Substitutions in a nanobody against a resolvase/invertase-type recombinase protein

The starting design is a 123-residue nanobody (VHH) set against the strands, helices and loops of a resolvase/invertase-type recombinase catalytic domain-containing protein from Actinomycetes, possibly a single domain of it.

Target sequence: MAVTVYLTRCAAGQRDDLRSKQRACYEEWLARLRGDGCEAMDYRLTGEVVDHLCVSHLRDTLRVVVAFQTAARATVLLIGPHLGDEPDVNVYDQLYELAGIPRPTTKRAKPSCCDPGGLPPDWTPELEDLVIRAEKLARPRRGRRSGPTPTVRPASYGWNP

Starting design: DVQLVESGGGLVQPGGSLRLSCVASGFTFSEYFMGWVRQAPGKGLEWVSDISIHGISFYADSVKGRFAISRDNAKNTLYLQMNRLKPEDTAVYYCARHSIFLPENDDDPFAIAGQGTQVTVSS

Modelled complex:
Amino acid sequence: MAVTVYLTRCAAGQRDDLRSKQRACYEEWLARLRGDGCEAMDYRLTGEVVDHLCVSHLRDTLRVVVAFQTAARATVLLIGPHLGDEPDVNVYDQLYELAGIPRPTTKRAKPSCCDPGGLPPDWTPELEDLVIRAEKLARPRRGRRSGPTPTVRPASYGWNP
Amino acid sequence: DVQLVESGGGLVQPGGSLRLSCVASGFTFSEYFMGWVRQAPGKGLEWVSDISIHGISFYADSVKGRFAISRDNAKNTLYLQMNRLKPEDTAVYYCARHSIFLPENDDDPFAIAGQGTQVTVSS
């Protein structure tokens, strides 16, 4: 099963900031996602709206959060460390802020990303709204300059595939 | 084979209205973001509007408040209602299958398959 992979603007910036070993790990994981779909994901999150998202663990404390439009089309929502006490660094705190829900206070189950039929979680209207909100995030990165209008829409300027 | 058939264009005076249609086949229409792009004479493609799988709409600043995108998944049809048309809206309009997100592997995020439909706004 071949999966086409997209990124939110936020995730693309986070990917670009990965150090070389972390970036190599991301690329290896990406190849698995493209070939195996939701079977390449480590688990599905639980909780309101976020229970339609899947997570993979990369090296160090990095996490990749993925939403599936279909079994064959996936979007990387966020990439970031699972470091517990800095909300603007911790990927799950970023996610909960985007989702508008409180950070959970108890340990969560980690069910498989795919359901028993081998299908990823549904692309619900609530999930779509969350992913679109993540798409609209713009964060400056260390040493990076804004270029011309980004390729991701709906930017302020025309189509740029 | 992806097929997109645009229609509904024509000649209209400034301030007029047109409704474009795009009938899609060869893919599961309801599983894709869809959009409209346009090409004015002698210019490159310009993004006009997108609509998400669940009906969230996006517009270029130049058309906000004047154009309304919609879709009918049961009919595999995308629409663009164009109101208060201006001469600068003159272009060939294409419907497109795409995602609003960045492609990770440089695959085509945007696919035009039809001939487009000509919209001419002139006195």
């Amino acid at each position: 099963m071949a999966v086409t992979v997209y990124l939110t603007r936020c995730a693309a910036g986070q990917r670009d900031d990965l150090r070389s070993k972390q970036r190599a790990c991301y690329e290896e994981w990406l190849a698995r996602l493209r070939g195996d779909g939701c079977e390449a994901m480590d688990y599905r999150l639980t909780g309101e709206v976020v229970d339609h998202l899947c997570v993979s663990h990369l090296r160090d404390t990095l996490r990749v959060v993925v939403a599936f439009q279909t079994a064959a089309r996936a979007t990387v929502l966020l990439i970031g460390p699972h470091l517990g006490d800095e909300p603007d660094v911790n990927v799950y705190d970023q996610l909960y802020e985007l989702a508008g829900i409180p950070r959970p206070t108890t340990k969560r189950a980690k069910p498989s990303c795919c359901d028993p039929g081998g299908l990823p979680p549904d692309w619900t209207p609530e999930l779509e709204d969350l992913v679109i909100r993540a798409e609209k995030l713009a964060r400056p990165r260390r040493g990076r300059r804004s270029g011309p209008t980004p390729t991701v829409r709906p930017a302020s300027y025309g189509w740029n595939p | 084979d992806v097929q997109l058939v645009e229609s509904g264009g024509g000649l209209v005076q400034p301030g007029g209205s047109l409704r474009l249609s795009c009938v899609a086949s060869g893919f599961t229409f309801s599983e894709y973001f869809m959009g409209w792009v346009r090409q004015a004479p002698g210019k490159g493609l310009e993004w006009v509007s997108d609509i998400s799988i669940h009906g969230i709409s996006f517009y270029a600043d130049s058309v906000k408040g004047r154009f309304a995108i919609s879709r009918d998944n049961a009919k595999n049809t995308l629409y663009l209602q164009m109101n208060r048309l201006k001469p600068e809206d003159t272009a060939v309009y294409y419907c497109a299958r795409h995602s609003i997100f960045l492609p990770e592997n440089d695959d085509d995020p945007f696919a035009i398959a039809g001939q487009g439909t000509q919209v001419t706004v002139s006195s």

Every structure and binding verdict here comes from prediction, not measurement. Numbering is sequential along each chain and follows no antibody scheme.

The binder's CDR3 loop runs along a target strand, where its L102 and E104 make backbone hydrogen bonds with target L7 and V5. Binder E104 also forms a salt bridge with target R15, while binder F101 lies between the target's strands and the helix carrying V131 and E135. Binder residues 52 to 54 gather around target E128, and binder E31 and Y32 meet target R73. Each round starts from the best design so far.

1. The predicted binding call for D107->E + D108->Q is a gain. Binder D107 grazes target T4, whereas E107 has no lasting partner. Binder D108 has none either, and Q108 just reaches target V152. Such faint contacts do not explain the gain, and neither substitution can take the credit alone. Both are carried forward.

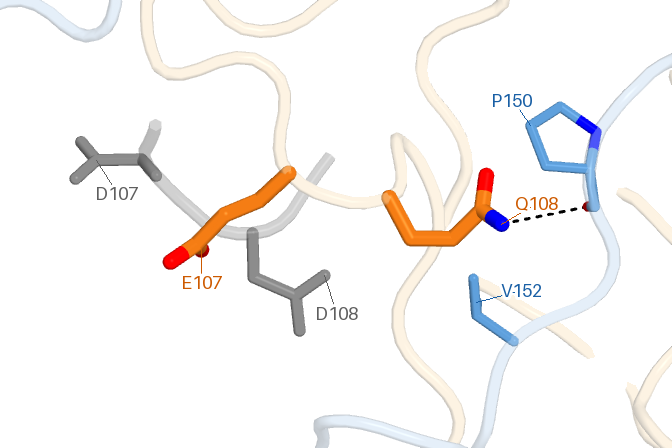
D107->E + D108->Q near target P150 and V152, with the old binder laid onto the new pose, old side chains in gray, new ones in orange and target residues in blue. Only one of the repeated predictions is pictured each time, with dashes for its possible hydrogen bonds; a bond that most other predictions lack is treated as absent in the text.

2. E31->D + F33->W probably leaves the binder holding far less tightly, by prediction. Binder E31 rests on target T70 and meets target R73 through a backbone hydrogen bond and a salt bridge, while binder F33 lies against target W123 and E128. The variant cannot be placed reliably. The shorter acid may reach the arginine poorly, or the indole may be too bulky. The pair is dropped.

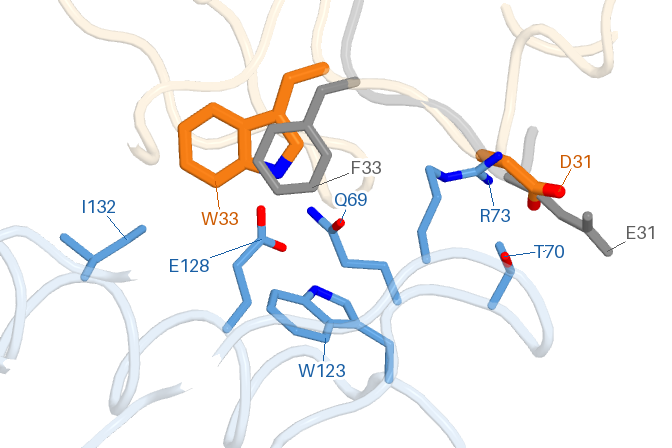
E31->D + F33->W with target T70, R73, W123 and E128.

3. The computed verdict on I53->P + Q108->P is essentially unchanged binding. Binder I53 contacts target W123 and makes a backbone hydrogen bond to target E128, which P53, lacking an amide hydrogen, only brushes. Binder H54 loses its hydrogen bond to target W123, and binder F33 trades target E128 for I132. Meanwhile, binder P108 settles against target R153 and Y157, so losses and gains may cancel. The round 1 design stays.

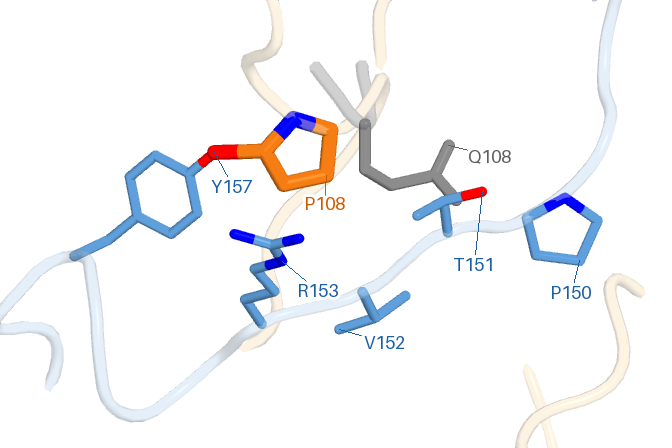
Q108->P with target V152, R153 and Y157.

4. For F58->V + E104->Q, the predicted call is a large loss. Binder F58 covers target I132. Binder E104 lies among target V5, L7, Y26 and L30, hydrogen-bonding to Y26 and pairing with target R15. No dependable pose emerges afterwards. Glutamine lacks the charge for that salt bridge and valine offers less surface than phenylalanine, so either could be responsible. Neither is kept.

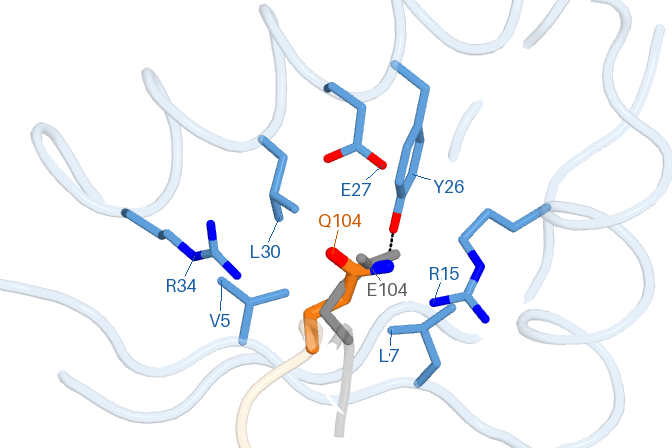
E104->Q among target V5, L7, R15, Y26 and L30.

5. S99->L + P103->F is expected to leave the binder attached less tightly. Binder position 99 contacts target Y6 as either residue. Binder P103 only skims target V5, Y6 and L7, while F103 presses on target Y6 and R153. The pose moves, which suggests that the extra bulk displaces the loop even as it adds contact. The pair is set aside.

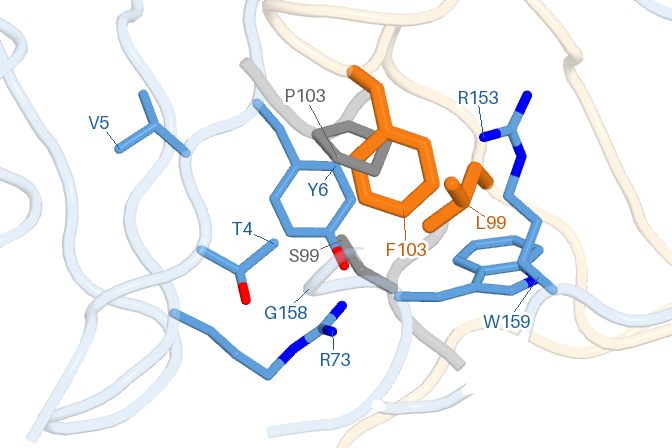
S99->L + P103->F with target V5, Y6 and R153.

6. The verdict on H54->F is improved predicted binding. Binder H54 hydrogen-bonds to the backbone of target W123 and touches target T124, P125 and E128. In a shifted pose, F54 exchanges that bond for packing against W123 and retains the rest, including its backbone hydrogen bond to E128. This patch seems to prefer a nonpolar ring to a polar one. F54 joins the best design so far.

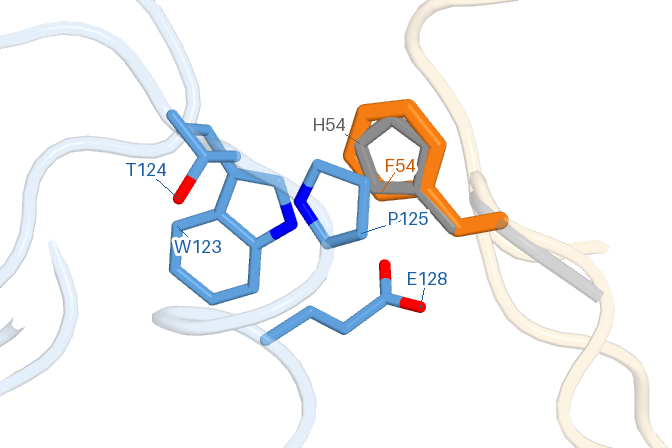
H54->F beside target W123, T124, P125 and E128.

7. The computed call for Y32->F + F54->M is a large loss. Binder F32 still meets target R73, and binder M54 has the same partners as F54. However, the binder moves, and its F33, L45 and S52 lose their packing against target W123, V152 and E128, respectively. A flexible methionine may brace the site less well than a ring, though the missing tyrosine hydroxyl could also matter. Both are discarded.

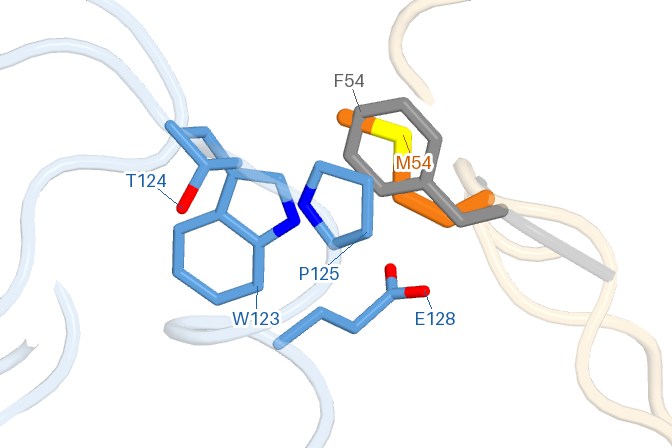
F54->M beside target W123, T124, P125 and E128.

8. In the model, F58->W + Q108->W probably loosens binding. Binder W58 sits on target I132 as F58 does. Binder Q108 grazes target R153 and P154, whereas W108 lies against target T151 and V152 and makes a backbone hydrogen bond to target Y157. The pose changes, bringing binder F33 onto target I132 and binder A111 onto target W159. These added contacts do not account for the loss. The round 6 design stays.

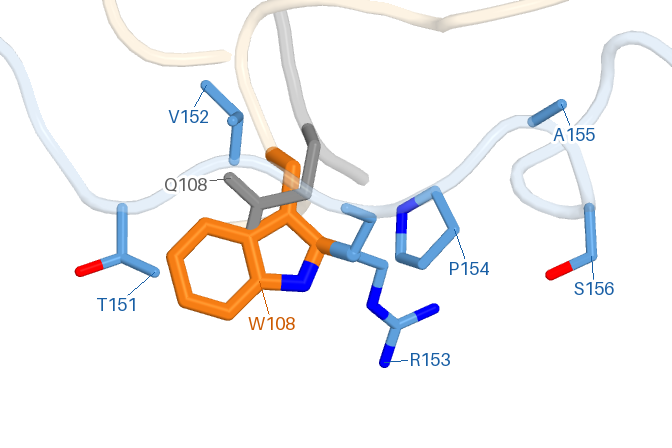
Q108->W with target T151, V152, R153 and P154.

9. The predicted verdict on G55->K + A111->L is reduced binding. Binder G55 lightly touches target E128, but K55 finds no steady partner despite that nearby acid. Binder L111 reaches target P150 and V152, which A111 does not, and the binder repositions. The loop may need glycine's backbone freedom, or the leucine may push the binder aside. Neither is retained.

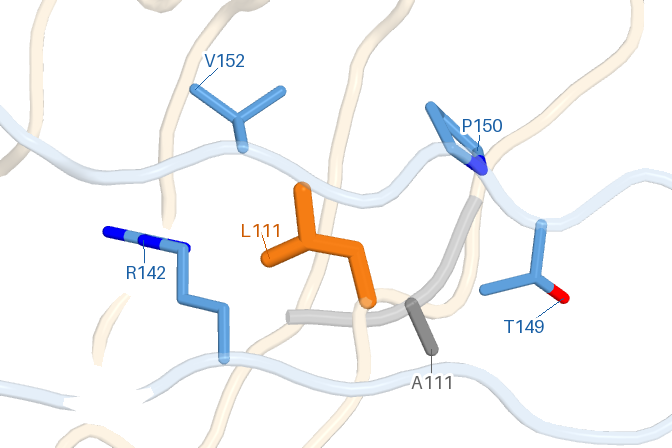
A111->L near target P150 and V152, with the old binder laid onto the new pose.

10. The binding call for F101->L is a large predicted loss. Binder F101 spans target Y6, T8, T75, W123, V131 and E135. In an altered pose, L101 holds only Y6, T8 and T75. This substitution stands alone, so the loss belongs to it, most likely because leucine cannot bridge from the strands to the helix as the ring does. F101 stays.

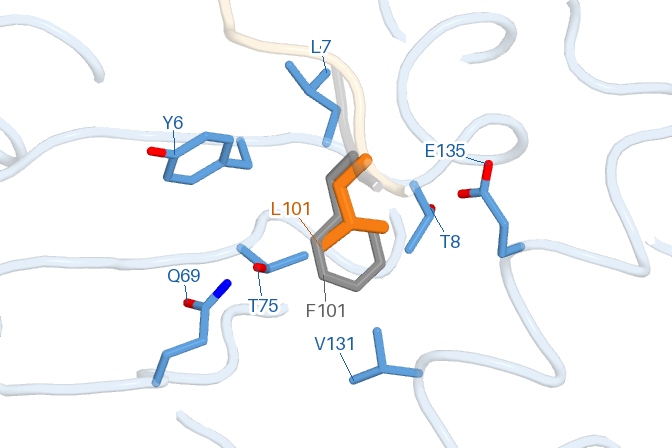
F101->L among target Y6, T8, T75, V131 and E135.

11. Q108->P alone is expected to leave the binder holding about as tightly. Light contact with target R153 and P154 gives way to packing against target Y157, while the pose adjusts and binder L45 leaves target V152. As in round 3, proline here finds contact without a clear benefit. Q108 stays.

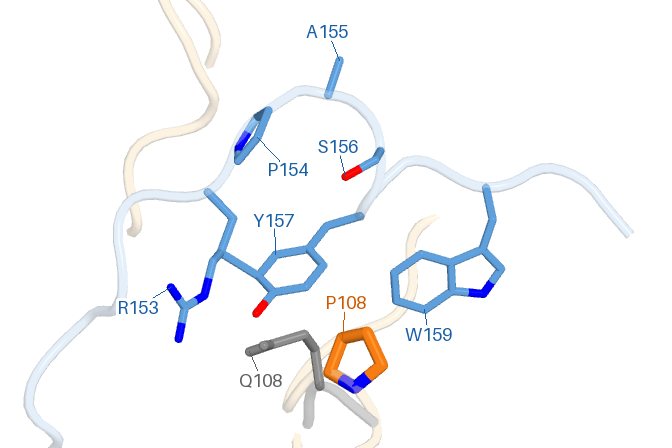
Q108->P with target R153, P154 and Y157.

12. The computed verdict on E31->D + F101->Y is greatly reduced binding. Beforehand, binder E31 pairs with target R73, and binder F101 fills the site lined by target Y6, T75 and V131. The variant has no trustworthy pose. A hydroxyl may fit that site poorly, but E31->D also appears in round 2, so tyrosine cannot be singled out. Both are dropped.

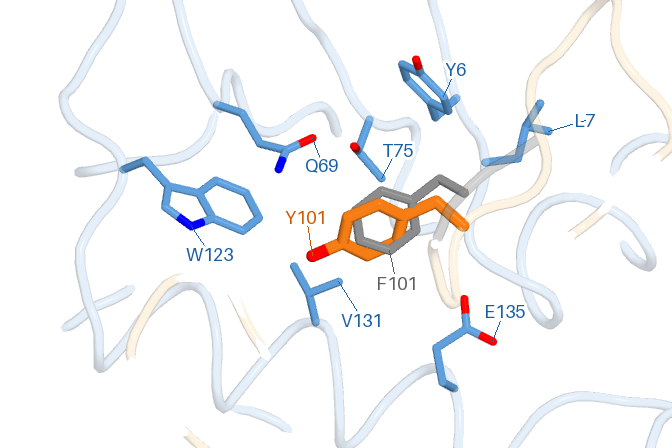
F101->Y among target Y6, T75, W123, V131 and E135.

13. For I100->P + L102->I, the predicted call is a gain. Binder I100 skims target I132 and E135, and P100 instead skims target Y157. Binder I102 preserves leucine's backbone hydrogen bond with target L7 and its contact with target R9. As the pose moves, binder L45 and S99 come off target V152 and Y6. The contacts offer no clear reason for the gain, though proline and a beta-branched residue may stiffen the loop in a suitable shape. Both enter the best design so far.

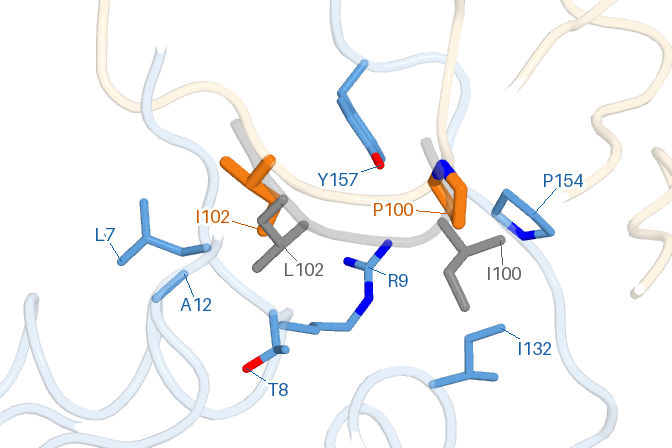
I100->P + L102->I with target L7, R9, I132 and Y157.

14. E31->V + E104->G is predicted to leave the binder attached far less tightly. Binder E31 meets target T70 and R73, and binder E104 ties target V5 and L7 to the helical residues R15, Y26, L30 and R34. The variant's placement is too uncertain to read. Glycine removes both the charge and the side-chain packing at 104, a plausible cause, although valine at 31 may contribute. Neither is kept.

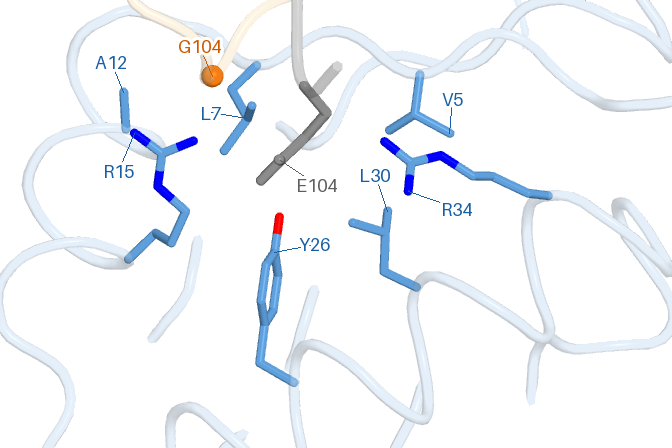
E104->G among target V5, L7, R15, Y26 and R34, with the variant laid onto the earlier design's pose.

15. The verdict on G55->M + P103->A is greatly reduced binding in the prediction. Binder M55 loses glycine's slight touch on target E128, while binder A103 contacts target Y6 as proline does. The binder shifts, its S99 regaining target Y6 and its S52 losing packing against target E128. Both substitutions alter backbone preferences, so loop shape may matter more here than direct contact. The pair is dropped.

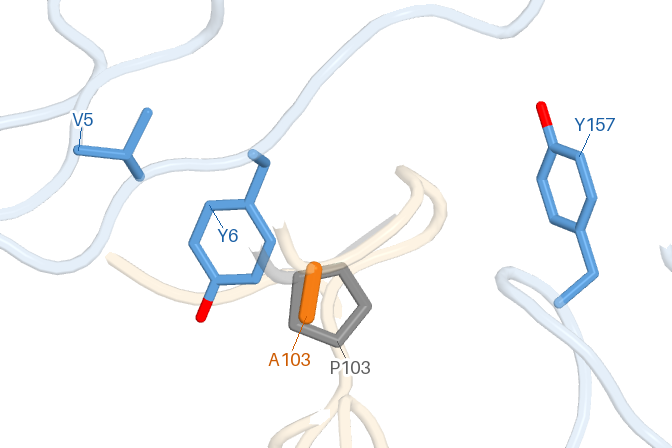
P103->A with target V5, Y6 and Y157.

The best design overall comes from round 13 and carries H54->F + I100->P + L102->I + D107->E + D108->Q. Its predicted binding is far better than that of the start, with moderate confidence in the modelled interface.

Final design: DVQLVESGGGLVQPGGSLRLSCVASGFTFSEYFMGWVRQAPGKGLEWVSDISIFGISFYADSVKGRFAISRDNAKNTLYLQMNRLKPEDTAVYYCARHSPFIPENDEQPFAIAGQGTQVTVSS

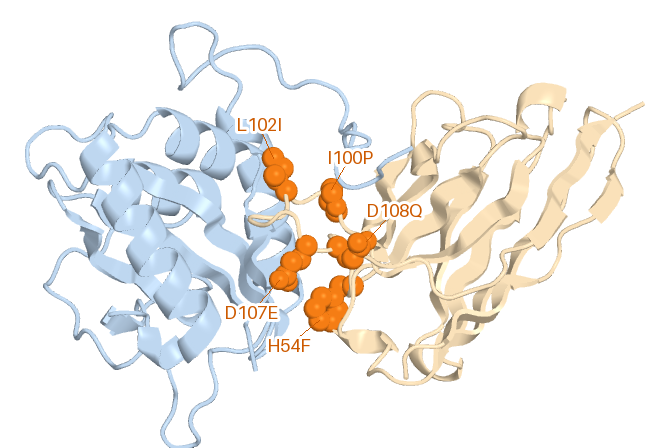
The whole final complex, with the target in pale blue, the binder in pale orange and the side chains that differ from the start as orange spheres.

The predictions favor a binder whose CDR3 pairs its backbone with target V5 and L7. Within that loop they favor phenylalanine at 101, reaching from target Y6 to V131 and E135, and glutamate at 104, facing target R15 and Y26. A second phenylalanine, at binder position 54, suits the patch from target W123 to E128, supported by binder F33 and by binder I56 and F58 on target I132. Glutamate at binder position 31, beside target R73, also looks worth keeping, although the evidence for both glutamates comes from paired substitutions. Likewise, binder P100 with I102, and E107 with Q108, are favored only as pairs.

The predictions argue against leucine at binder position 101 and, less directly, against replacing binder G55 or P103. Variants with larger hydrophobic residues at binder positions 99, 103, 108 or 111 gain contacts yet fare worse, so added bulk at those sites is best avoided.